# A nanobody against the bacterial UPF0301 protein CL436_04265

The starting design is a 123-residue nanobody that lays its framework face and CDR2 against a helix of the bacterial UPF0301 protein CL436_04265, while CDR3 reaches toward a neighbouring strand. All structures and binding changes described here are computational predictions, not experimental observations.

Target sequence: MKYSIKSLLLVAAPELADPNFFRAVLLMVEHNDDGALGLVLNRPMDISAADAVPEWADLLEPPGLVHSGGPVSEGTIVGLGSAPEGGHPCVTPLLGLLGLLDLHSDPGDAPGVTAVRLFAGYSGWSAGQLEVELAVGSWFVLEAQTSDVTTADPEGLWSTVLARQGGLLGQMATYPDDPSLN

Starting nanobody: QVQLQESGGGLVQAGGSLRLSCAASGQTSNIYAIGWFRQAPGKEREFVALILWDNGRTYYADSVQGRFTISRDNAETTVYLQMNSLKPEDTAVYYCAALAPSSDNPYILFNYWGQGTQVTVSS

Computed backbone of the complex, before any changes:
């Protein structure tokens, strides 16, 4: 059985100090034998998404900021959006009705698409790299909720997703400084 | 919960070989991966080798590629690291690590560590 974390959260362990991923929460878009791709959910930028893709402005999830999706190809914009019931060709499903939005589509041809959020760049792992990072303990894998992607509180998201797990993971949300105390 | 026990460390001359073993016990039916890491004095712990349980794919650090081989024994839930052409810079404490589900949810993974085994390569 092939194990994949596609459509799950990848959540930085408290000791992960890489500035690109400190306290990051990612939605995993792809995970296969060739590698993995994810979008950081909790790093809004001071950049208006309406200015970046004016044609999608009316469908943006508030407050309408571009998020940094990760350090790879930072000039590339990736869109997520929720399809209407039954789906729509411009949304490739990822988590329920939420999925990858084809930003080259005409928004007028996509009635019922909502909750659009834009990401500058993405996070990428080469073959085996994510599995090594998981094995060393750099990341936790958690179930995703649509509300994580559309979060109104990006600064609190990391603590929120850990706390809702309870147990040892919930305790980590409150004790970030010294792993030797565990 | 998974428990890991390493064995097979020791003193060896440069150019020699050692075989490390990692025996897993406890809740081992859903192990996703087992691997080896090492830590030399004054350095950070570094990746050595990893084997995925489902499909048997293996990954190696560049520094050991071609010299070390990770393998498994499905019947005993045991993983081996065959270390050939050993160099003094391979001297370290070698740790076994496992990725496995923390509960009945197959998507929530935790890492588990052994206590380590010393490998010393003399010049």
């Amino acid at each position: 059985m092939k194990y994949s974390i596609k459509s799950l959260l990848l959540v930085a362990a408290p000791e992960l100090a890489d500035p690109n991923f400190f306290r990051a929460v990612l939605l995993m878009v792809e995970h296969n034998d060739d590698g993995a791709l994810g979008l950081v959910l909790n790093r809004p930028m001071d950049i208006s998404a309406a200015d970046a893709v004016p044609e999608w402005a009316d469908l943006l999830e508030p407050p309408g900021l571009v998020h940094s999706g990760g350090p790879v190809s930072e000039g590339t914009i990736v869109g997520l959006g929720s399809a209407p019931e039954g789906g729509h060709p411009c949304v490739t499903p990822l988590l329920g009705l939420l999925g990858l939005l084809d930003l080259h589509s005409d928004p007028g041809d996509a009635p019922g698409v909502t909750a659009v959020r834009l990401f500058a760049g993405y996070s990428g792992w080469s073959a085996g790299q994510l599995e090594v990072e998981l094995a060393v303990g750099s990341w936790f894998v958690l179930e995703a909720q649509t509300s994580d992607v559309t979060t109104a509180d990006p600064e609190g998201l990391w603590s929120t997703v850990l706390a809702r797990q309870g147990g040892l993971l919930g305790q980590m949300a409150t004790y970030p400084d010294d792993p030797s105390l565990n | 919960q998974v428990q890991l026990q390493e064995s097979g460390g020791g003193l060896v001359q440069a150019g020699g070989s050692l075989r490390l073993s990692c025996a897993a016990s406890g809740q081992t039916s859903n192990i996703y991966a087992i691997g080896w890491f090492r830590q030399a004095p004054g350095k950070e712990r570094e990746f050595v080798a990893l084997i995925l349980w489902d499909n048997g794919r293996t990954y190696y650090a560049d520094s050991v590629q071609g010299r070390f081989t990770i393998s498994r024994d499905n019947a005993e839930t045991t993983v081996y690291l065959q270390m050939n052409s050993l160099k003094p810079e391979d001297t370290a404490v070698y740790y076994c690590a496992a990725l496995a589900p923390s509960s009945d949810n197959p998507y929530i993974l935790f890492n588990y560590w052994g206590q380590g085994t010393q490998v010393t390569v003399s010049s």

Numbering runs sequentially along each chain, without an antibody scheme. The binder's Phe37, Phe47, Leu50, Leu52, Leu99 and Trp113 cover the target helix from Glu131 to Val136. Binder Tyr32 and Asp54 meet the target's N-terminus at Tyr3 and Lys2, respectively, and binder Arg57 forms a salt bridge with target Asp33. Each design is made from the running best, and every replacement is in the binder.

## CDR1 and CDR3 around the helix

The first design is p.Ala33Leu + p.Pro101Arg + p.Asn105Arg + p.Pro106Gly. Ala33 and Pro101 have no steady contacts, Asn105 hydrogen-bonds to target Glu143, and Pro106 grazes target Tyr3. Adding these replacements should make binding tighter, and the design becomes the running best. Leu33 now rests on target Glu131 and Arg101 on Tyr3, while Arg105 and Gly106 only brush the target. Binder Leu52 and Leu99 let go of Glu131 and Ala135, respectively. The longer side chains at 33 and 101 plausibly fill unused space, though no single replacement can be credited.

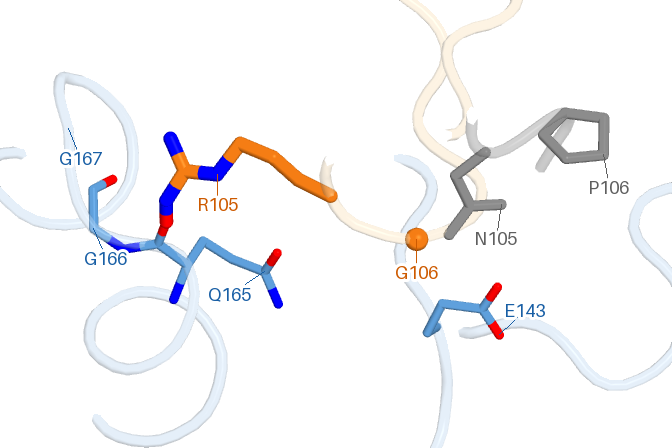
Replacements p.Asn105Arg + p.Pro106Gly near target Glu143 and Gln165, with the old binder overlaid on the new pose, old side chains gray, new ones orange and target residues blue. These views use one predicted model apiece and draw its polar contacts as dashes; only those that persist from model to model count as bonds in the text.

In p.Tyr107Phe + p.Asn111Ala, the original tyrosine skims target Val141 and Leu142, and the asparagine hydrogen-bonds to the backbone of Leu134 and Ala135. This variant is predicted to lose affinity. Phe107 lies against target Tyr3, Leu8 and Val141, but Ala111 hardly reaches Ala135, and binder Trp113 leaves Val136. The end of a helix typically exposes backbone carbonyls, which alanine's side chain cannot satisfy, so that loss may outweigh the new packing.

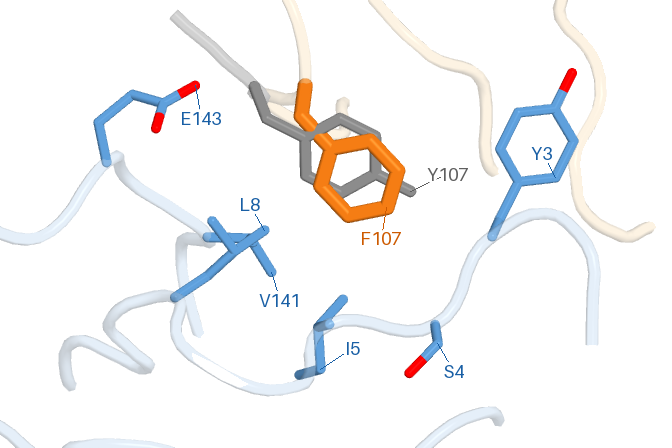
Replacement p.Tyr107Phe beside target Tyr3, Leu8 and Val141.

With p.Ile31Phe + p.Leu33Lys, an isoleucine with no steady partner changes along with the leucine on target Glu131. Against the target, this form is expected to perform far worse than the running best. The nanobody adopts a different pose, with Lys33 salt-bridged to target Glu55 and Phe31 unengaged. A charge at 33 may be hard to accommodate against the largely nonpolar helix face.

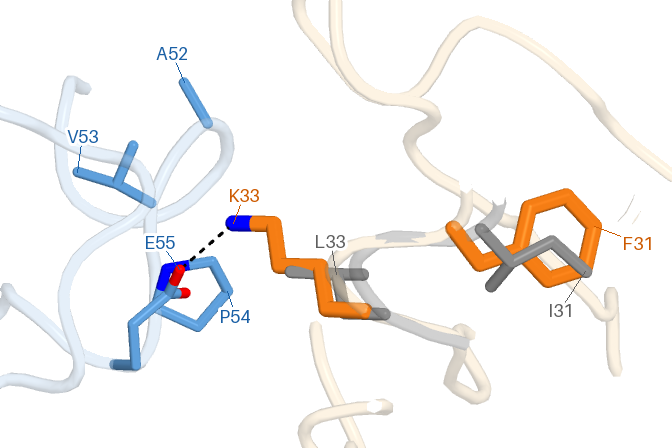
Replacements p.Ile31Phe + p.Leu33Lys with target Pro54 and Glu55, the old binder overlaid on the new pose.

Next comes p.Ile31Lys + p.Tyr32Trp + p.Pro101-position change p.Arg101Phe + p.Arg105Leu. Ile31 is free, Tyr32 touches target Tyr3 and Glu131, Arg101 also leans on Tyr3, and Arg105 grazes Gln165. The modelled complex appears far less stable than the running best. No reliable pose emerges, so there are no contacts to explain it, although two larger rings could crowd Tyr3.

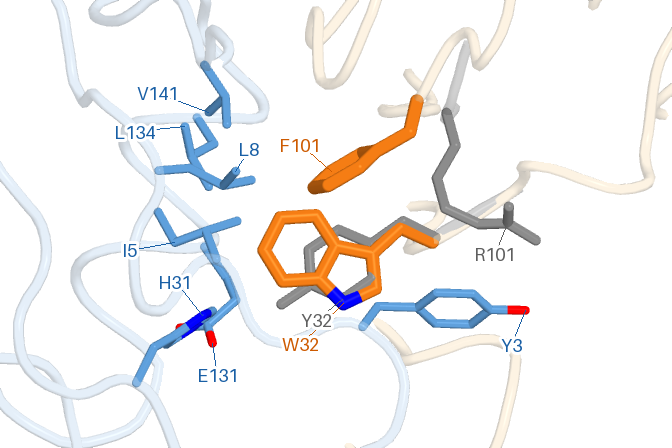
Replacements p.Tyr32Trp + p.Arg101Phe overlaid on the earlier pose, near target Tyr3 and Glu131.

## The two ends of the helix

The design p.Tyr59Arg + p.Tyr107Arg exchanges one tyrosine lying on target Ala127 and Gly128 and another skimming Val141 and Leu142. Adding the pair should make binding about the same, so the running best stands. Arg59 keeps Gly128 and hydrogen-bonds to the Ala127 backbone. Arg107 touches target Leu8 and bonds along the stretch from Tyr3 to Ser7. These new bonds may merely repay the cost of taking two flexible, charged side chains out of water.

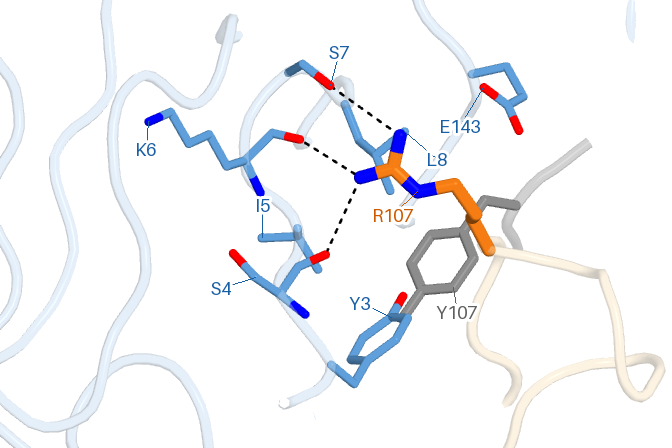
Replacement p.Tyr107Arg alongside target Tyr3 through Leu8.

In p.Ser103Pro + p.Asn111Arg, the serine has no steady contact, while the asparagine bonds to the backbone of target Leu134 and Ala135. The variant is predicted to gain affinity and becomes the running best. Arg111 bonds to the backbone of Ala135 and Val136, and Pro103 stays clear of the target. As the pose shifts, binder Leu52 and Leu99 regain their helix contacts and the Tyr107 backbone bonds to Tyr3, while Leu33 and Leu50 leave Glu131 and Ile108 leaves Leu142. Arginine's positive charge should suit a helix C-terminus, and proline may stiffen CDR3; either could contribute.

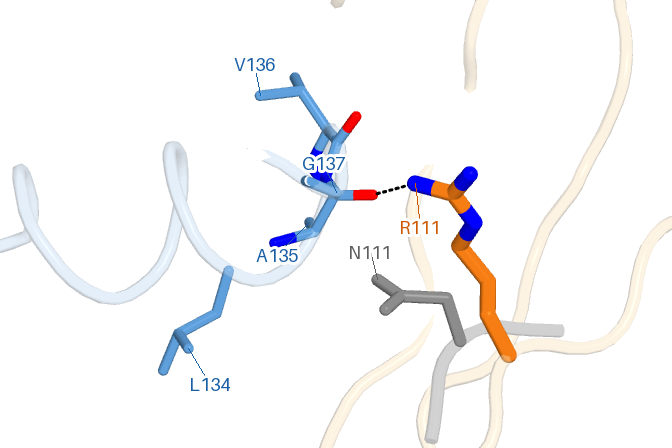
Replacement p.Asn111Arg next to target Leu134 through Gly137.

## CDR2 and the surface around target Glu131

Before p.Arg57Phe + p.Tyr59Ala, the arginine lies against target Asp33 and bonds to its backbone, and the tyrosine covers Ala127 and Gly128. This form is expected to perform worse than the running best. In a shifted pose, Phe57 takes over Ala127 and Gly128, and Ala59 just reaches Val132. One ring now does the other's job, and leaving Asp33 without its partner is a likely cost.

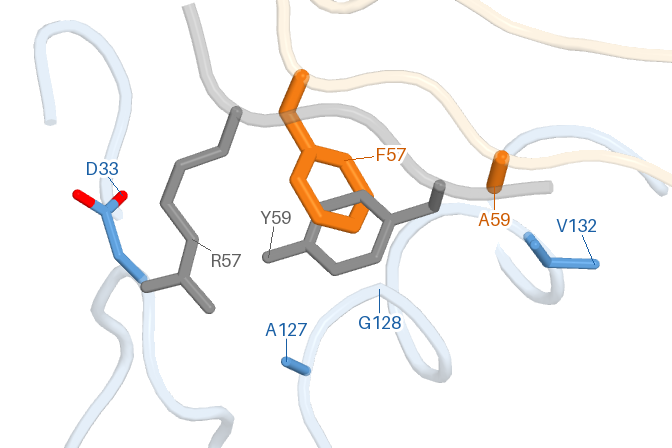
Replacements p.Arg57Phe + p.Tyr59Ala among target Asp33, Ala127, Gly128 and Val132.

The design p.Leu52Lys + p.Arg57Tyr + p.Arg101Trp + p.Ile108Phe alters the contacts with target Glu131, Asp33 and Tyr3, respectively, plus an isoleucine that currently has no steady partner. Carrying these, the modelled complex appears less stable than the running best. The pose shifts: Lys52 forms salt bridges with target Asp33 and Glu131, Tyr57 rests on Asp33, Trp101 reaches Met1 and Lys2, and Phe108 meets Leu142 and Leu169. Binder Tyr107 loses its hydrogen bonds to Tyr3 and Glu143. With so many contacts gained, the cause is unclear, but salt bridges often recover little of their desolvation cost.

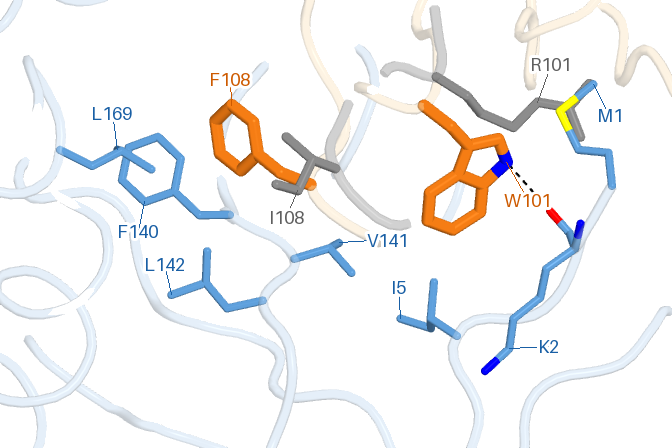
Replacements p.Arg101Trp + p.Ile108Phe with target Met1, Lys2, Leu142 and Leu169.

In p.Tyr32Arg + p.Leu52Asn, the outgoing residues sit on target Tyr3 and Glu131, respectively. Adding these replacements should make binding much weaker. The nanobody finds no convincing placement, perhaps because two packing surfaces turn strongly polar at once.

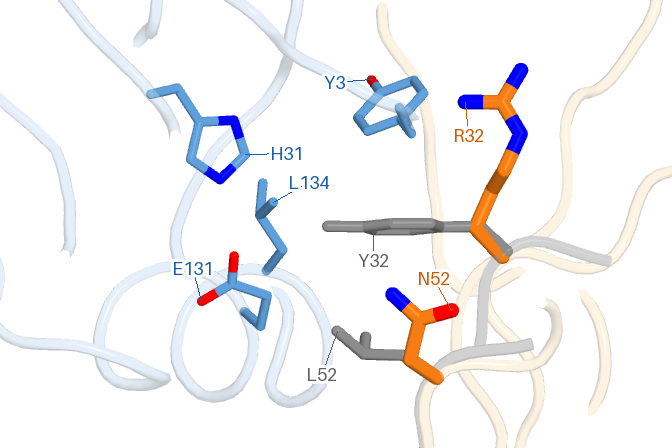
Replacements p.Tyr32Arg + p.Leu52Asn overlaid on the earlier pose, near target Tyr3 and Glu131.

The pair p.Leu52Ala + p.Arg111Phe replaces the leucine on target Glu131 and the arginine bonded to the Ala135 and Val136 backbone. This variant is predicted to lose a great deal of affinity, and its pose is uncertain. Alanine is short and the phenylalanine ring donates no hydrogen bond, so the grip on both ends of the helix may loosen together.

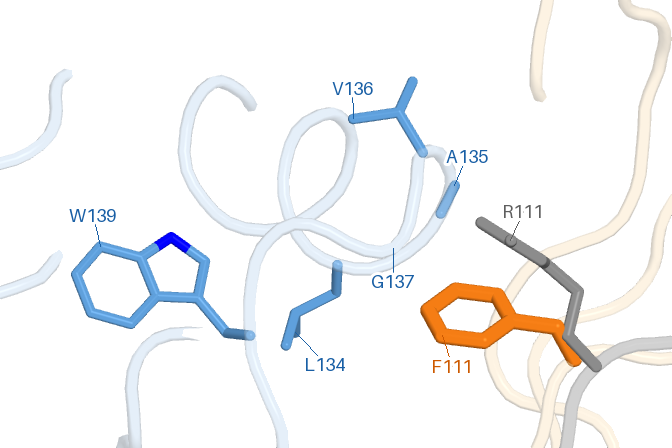
Replacement p.Arg111Phe near target Leu134 through Gly137.

## CDR3 and the neighbouring strand

In p.Gly56Asp + p.Phe110Pro, neither original residue has a steady target contact. This form is expected to perform better than the running best and takes its place. The new residues also lack steady contacts, but the pose shifts. Binder Asp54 bonds to the Lys2 backbone, Gly106 pairs backbone to backbone with Glu143, and Ile108 does likewise with Val141. Tyr107 leaves Tyr3 and Leu8 and now sits on Phe140, Leu142 and Leu169, while Leu99 releases Ala135. The benefit is presumably indirect, perhaps from proline shaping CDR3 to lie along the strand, though Asp56 may contribute.

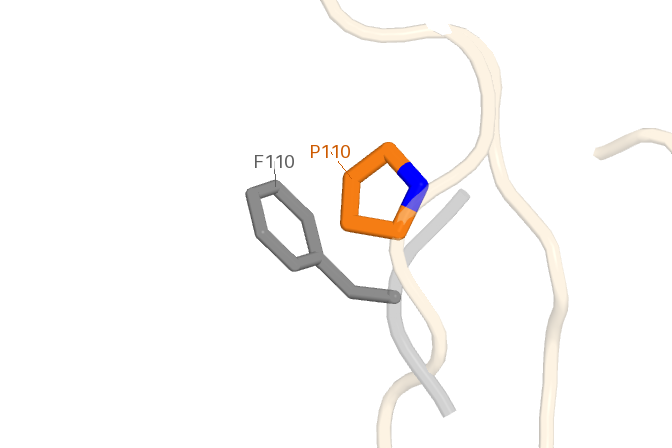
Replacement p.Phe110Pro, with no target residue close enough to be drawn.

The design p.Arg101Gly + p.Gly106Pro + p.Tyr107Phe + p.Arg111Ala changes the residue on target Tyr3, the backbone partner of Glu143, the ring on Phe140, Leu142 and Leu169, and the donor to Ala135 and Val136. The modelled complex appears far less stable than the running best. In a shifted pose, Gly101 is unengaged, Pro106 and Ala111 barely reach the target, and Phe107 moves to Leu8 and Glu143. Proline has no backbone NH and restricts the chain, which probably disrupts the strand pairing just as the bonds from 111 disappear.

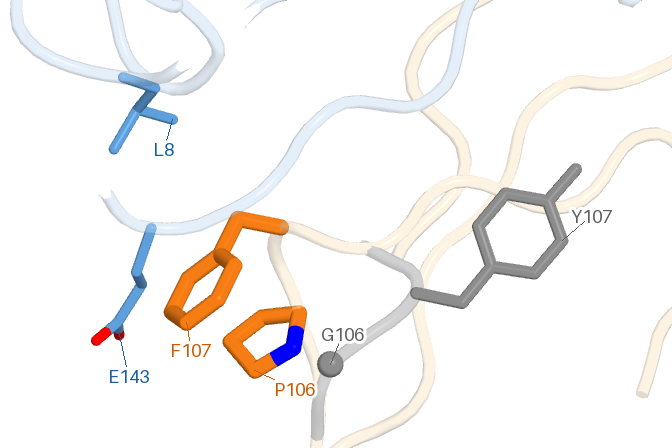
Replacements p.Gly106Pro + p.Tyr107Phe near target Leu8 and Glu143, the old binder overlaid on the new pose.

## The target's N-terminus and the helix cap

In p.Ile31Asp + p.Leu52Lys + p.Asp54Gly + p.Arg111Tyr, the old residues graze target Tyr3, rest on Glu131, hold Lys2 and cap the helix, respectively. Adding this set should make binding much weaker. No dependable pose results, so the cause cannot be assigned, although three separate footholds are altered together.

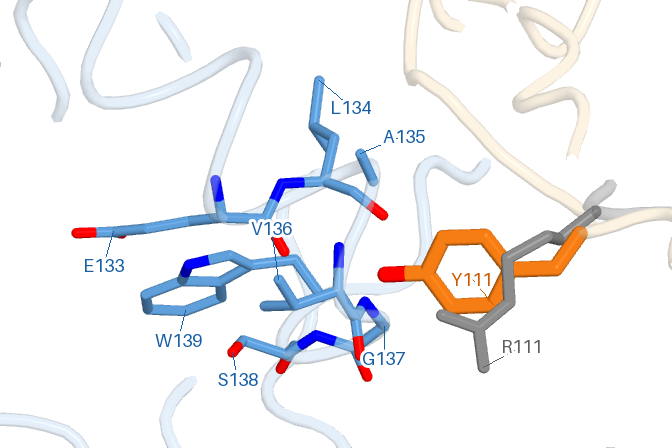
Replacement p.Arg111Tyr overlaid on the earlier pose, near target Glu133 through Trp139.

The design p.Ile31Glu + p.Tyr32Asn + p.Arg57Gln + p.Arg111Trp replaces two neighbours of target Tyr3, the partner of Asp33 and the helix cap. The variant is predicted to lose much of its affinity, again without a trustworthy pose. Removing two arginines and adding a glutamate may be unwelcome on this acidic target, and rigid tryptophan is unlikely to reproduce arginine's bonds.

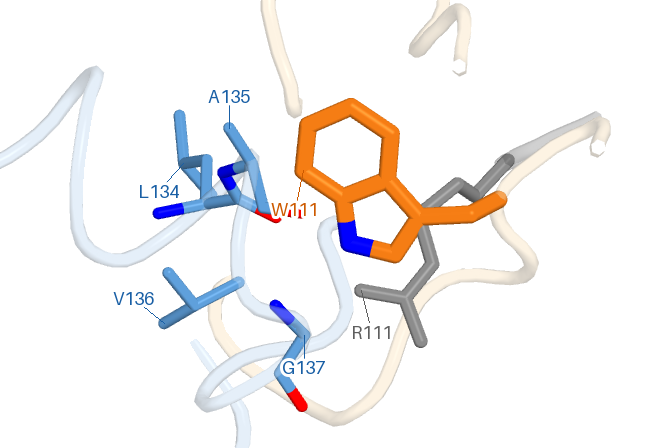
Replacement p.Arg111Trp overlaid on the earlier pose, near target Leu134 through Gly137.

With p.Tyr32Phe + p.Arg111Leu, the ring on target Tyr3 loses its hydroxyl, and the residue bonded to Ala135 and Val136 becomes aliphatic. This form is expected to perform far worse than the running best. Phe32 keeps Tyr3 and adds Glu131, whereas Leu111 only brushes Ala135. The lost helix cap is the likelier cause, though neither replacement is tested alone.

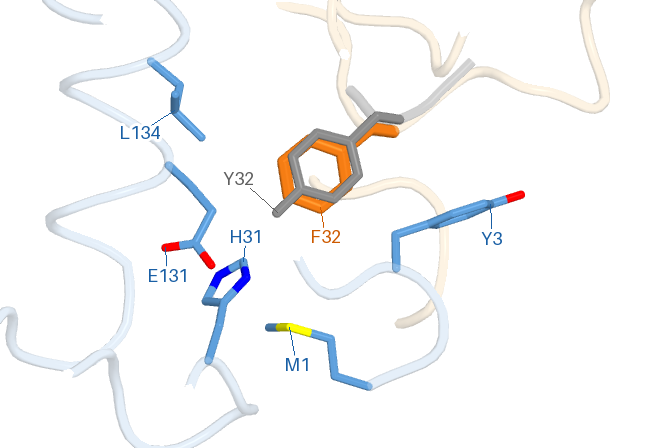
Replacement p.Tyr32Phe beside target Tyr3 and Glu131.

In p.Asp54Thr + p.Arg101Thr + p.Gly106Glu + p.Ile108Leu, the first two residues hold target Lys2 and Tyr3, and the other two pair with the backbone of Glu143 and Val141. The modelled complex appears less stable than the running best. Leu108 preserves the isoleucine's contacts, and binder Arg105 gains a salt bridge with Glu143. However, Thr54 touches Lys2 and Tyr3 without the hydrogen bond, Thr101 disengages, Glu106 no longer pairs with the strand, and Tyr107 loses Leu142 and its backbone bond to Gln165. Position 106 may need glycine's small size or backbone freedom.

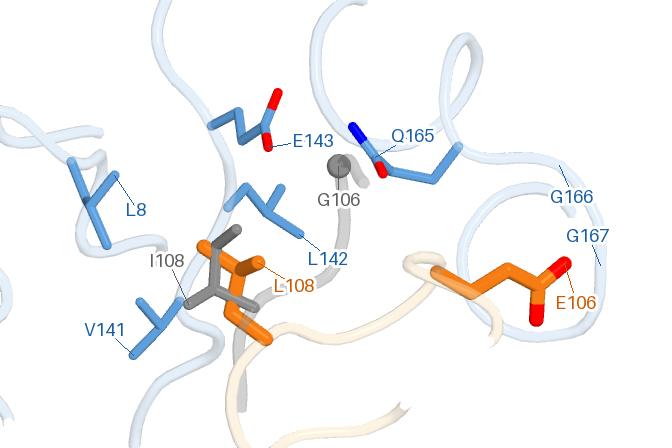
Replacements p.Gly106Glu + p.Ile108Leu along target Val141 through Glu143 and near Gln165.

## What the target wants

The best design overall carries p.Ala33Leu + p.Gly56Asp + p.Pro101Arg + p.Ser103Pro + p.Asn105Arg + p.Pro106Gly + p.Phe110Pro + p.Asn111Arg. It is predicted to bind far better than the start, with a confidently modelled interface.

Final nanobody: QVQLQESGGGLVQAGGSLRLSCAASGQTSNIYLIGWFRQAPGKEREFVALILWDNDRTYYADSVQGRFTISRDNAETTVYLQMNSLKPEDTAVYYCAALARSPDRGYILPRYWGQGTQVTVSS

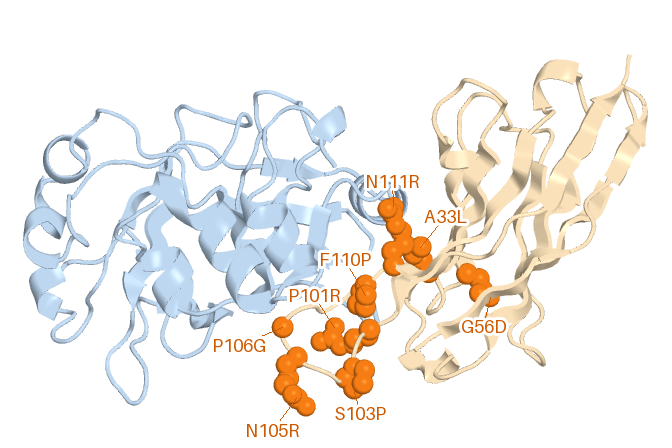
The final complex, with the target pale blue, the binder pale orange and side chains that differ from the start as orange spheres.

The predictions favor nonpolar cover for the target helix, supplied by binder Leu33, Phe37, Phe47, Leu50, Leu52 and Leu99. At the helix end they favor a polar donor at 111, with arginine in the best design. Every design placing an aliphatic or aromatic residue there fares worse, always alongside other replacements.

Along target Phe140 to Glu143, they favor backbone pairing through binder Gly106 and Ile108, with Tyr107 packed alongside and Pro110 possibly setting the loop's shape. Around the edge, binder Tyr32 and Arg101 cover target Tyr3, Asp54 holds Lys2, Arg57 meets Asp33, and Tyr59 covers Ala127 and Gly128.

The predictions argue against lysine at 33, small or polar residues at 52, a strongly polar residue at 32, and giving up glycine at 106 once the strand is paired. They also caution against trading backbone hydrogen bonds for extra packing or salt bridges.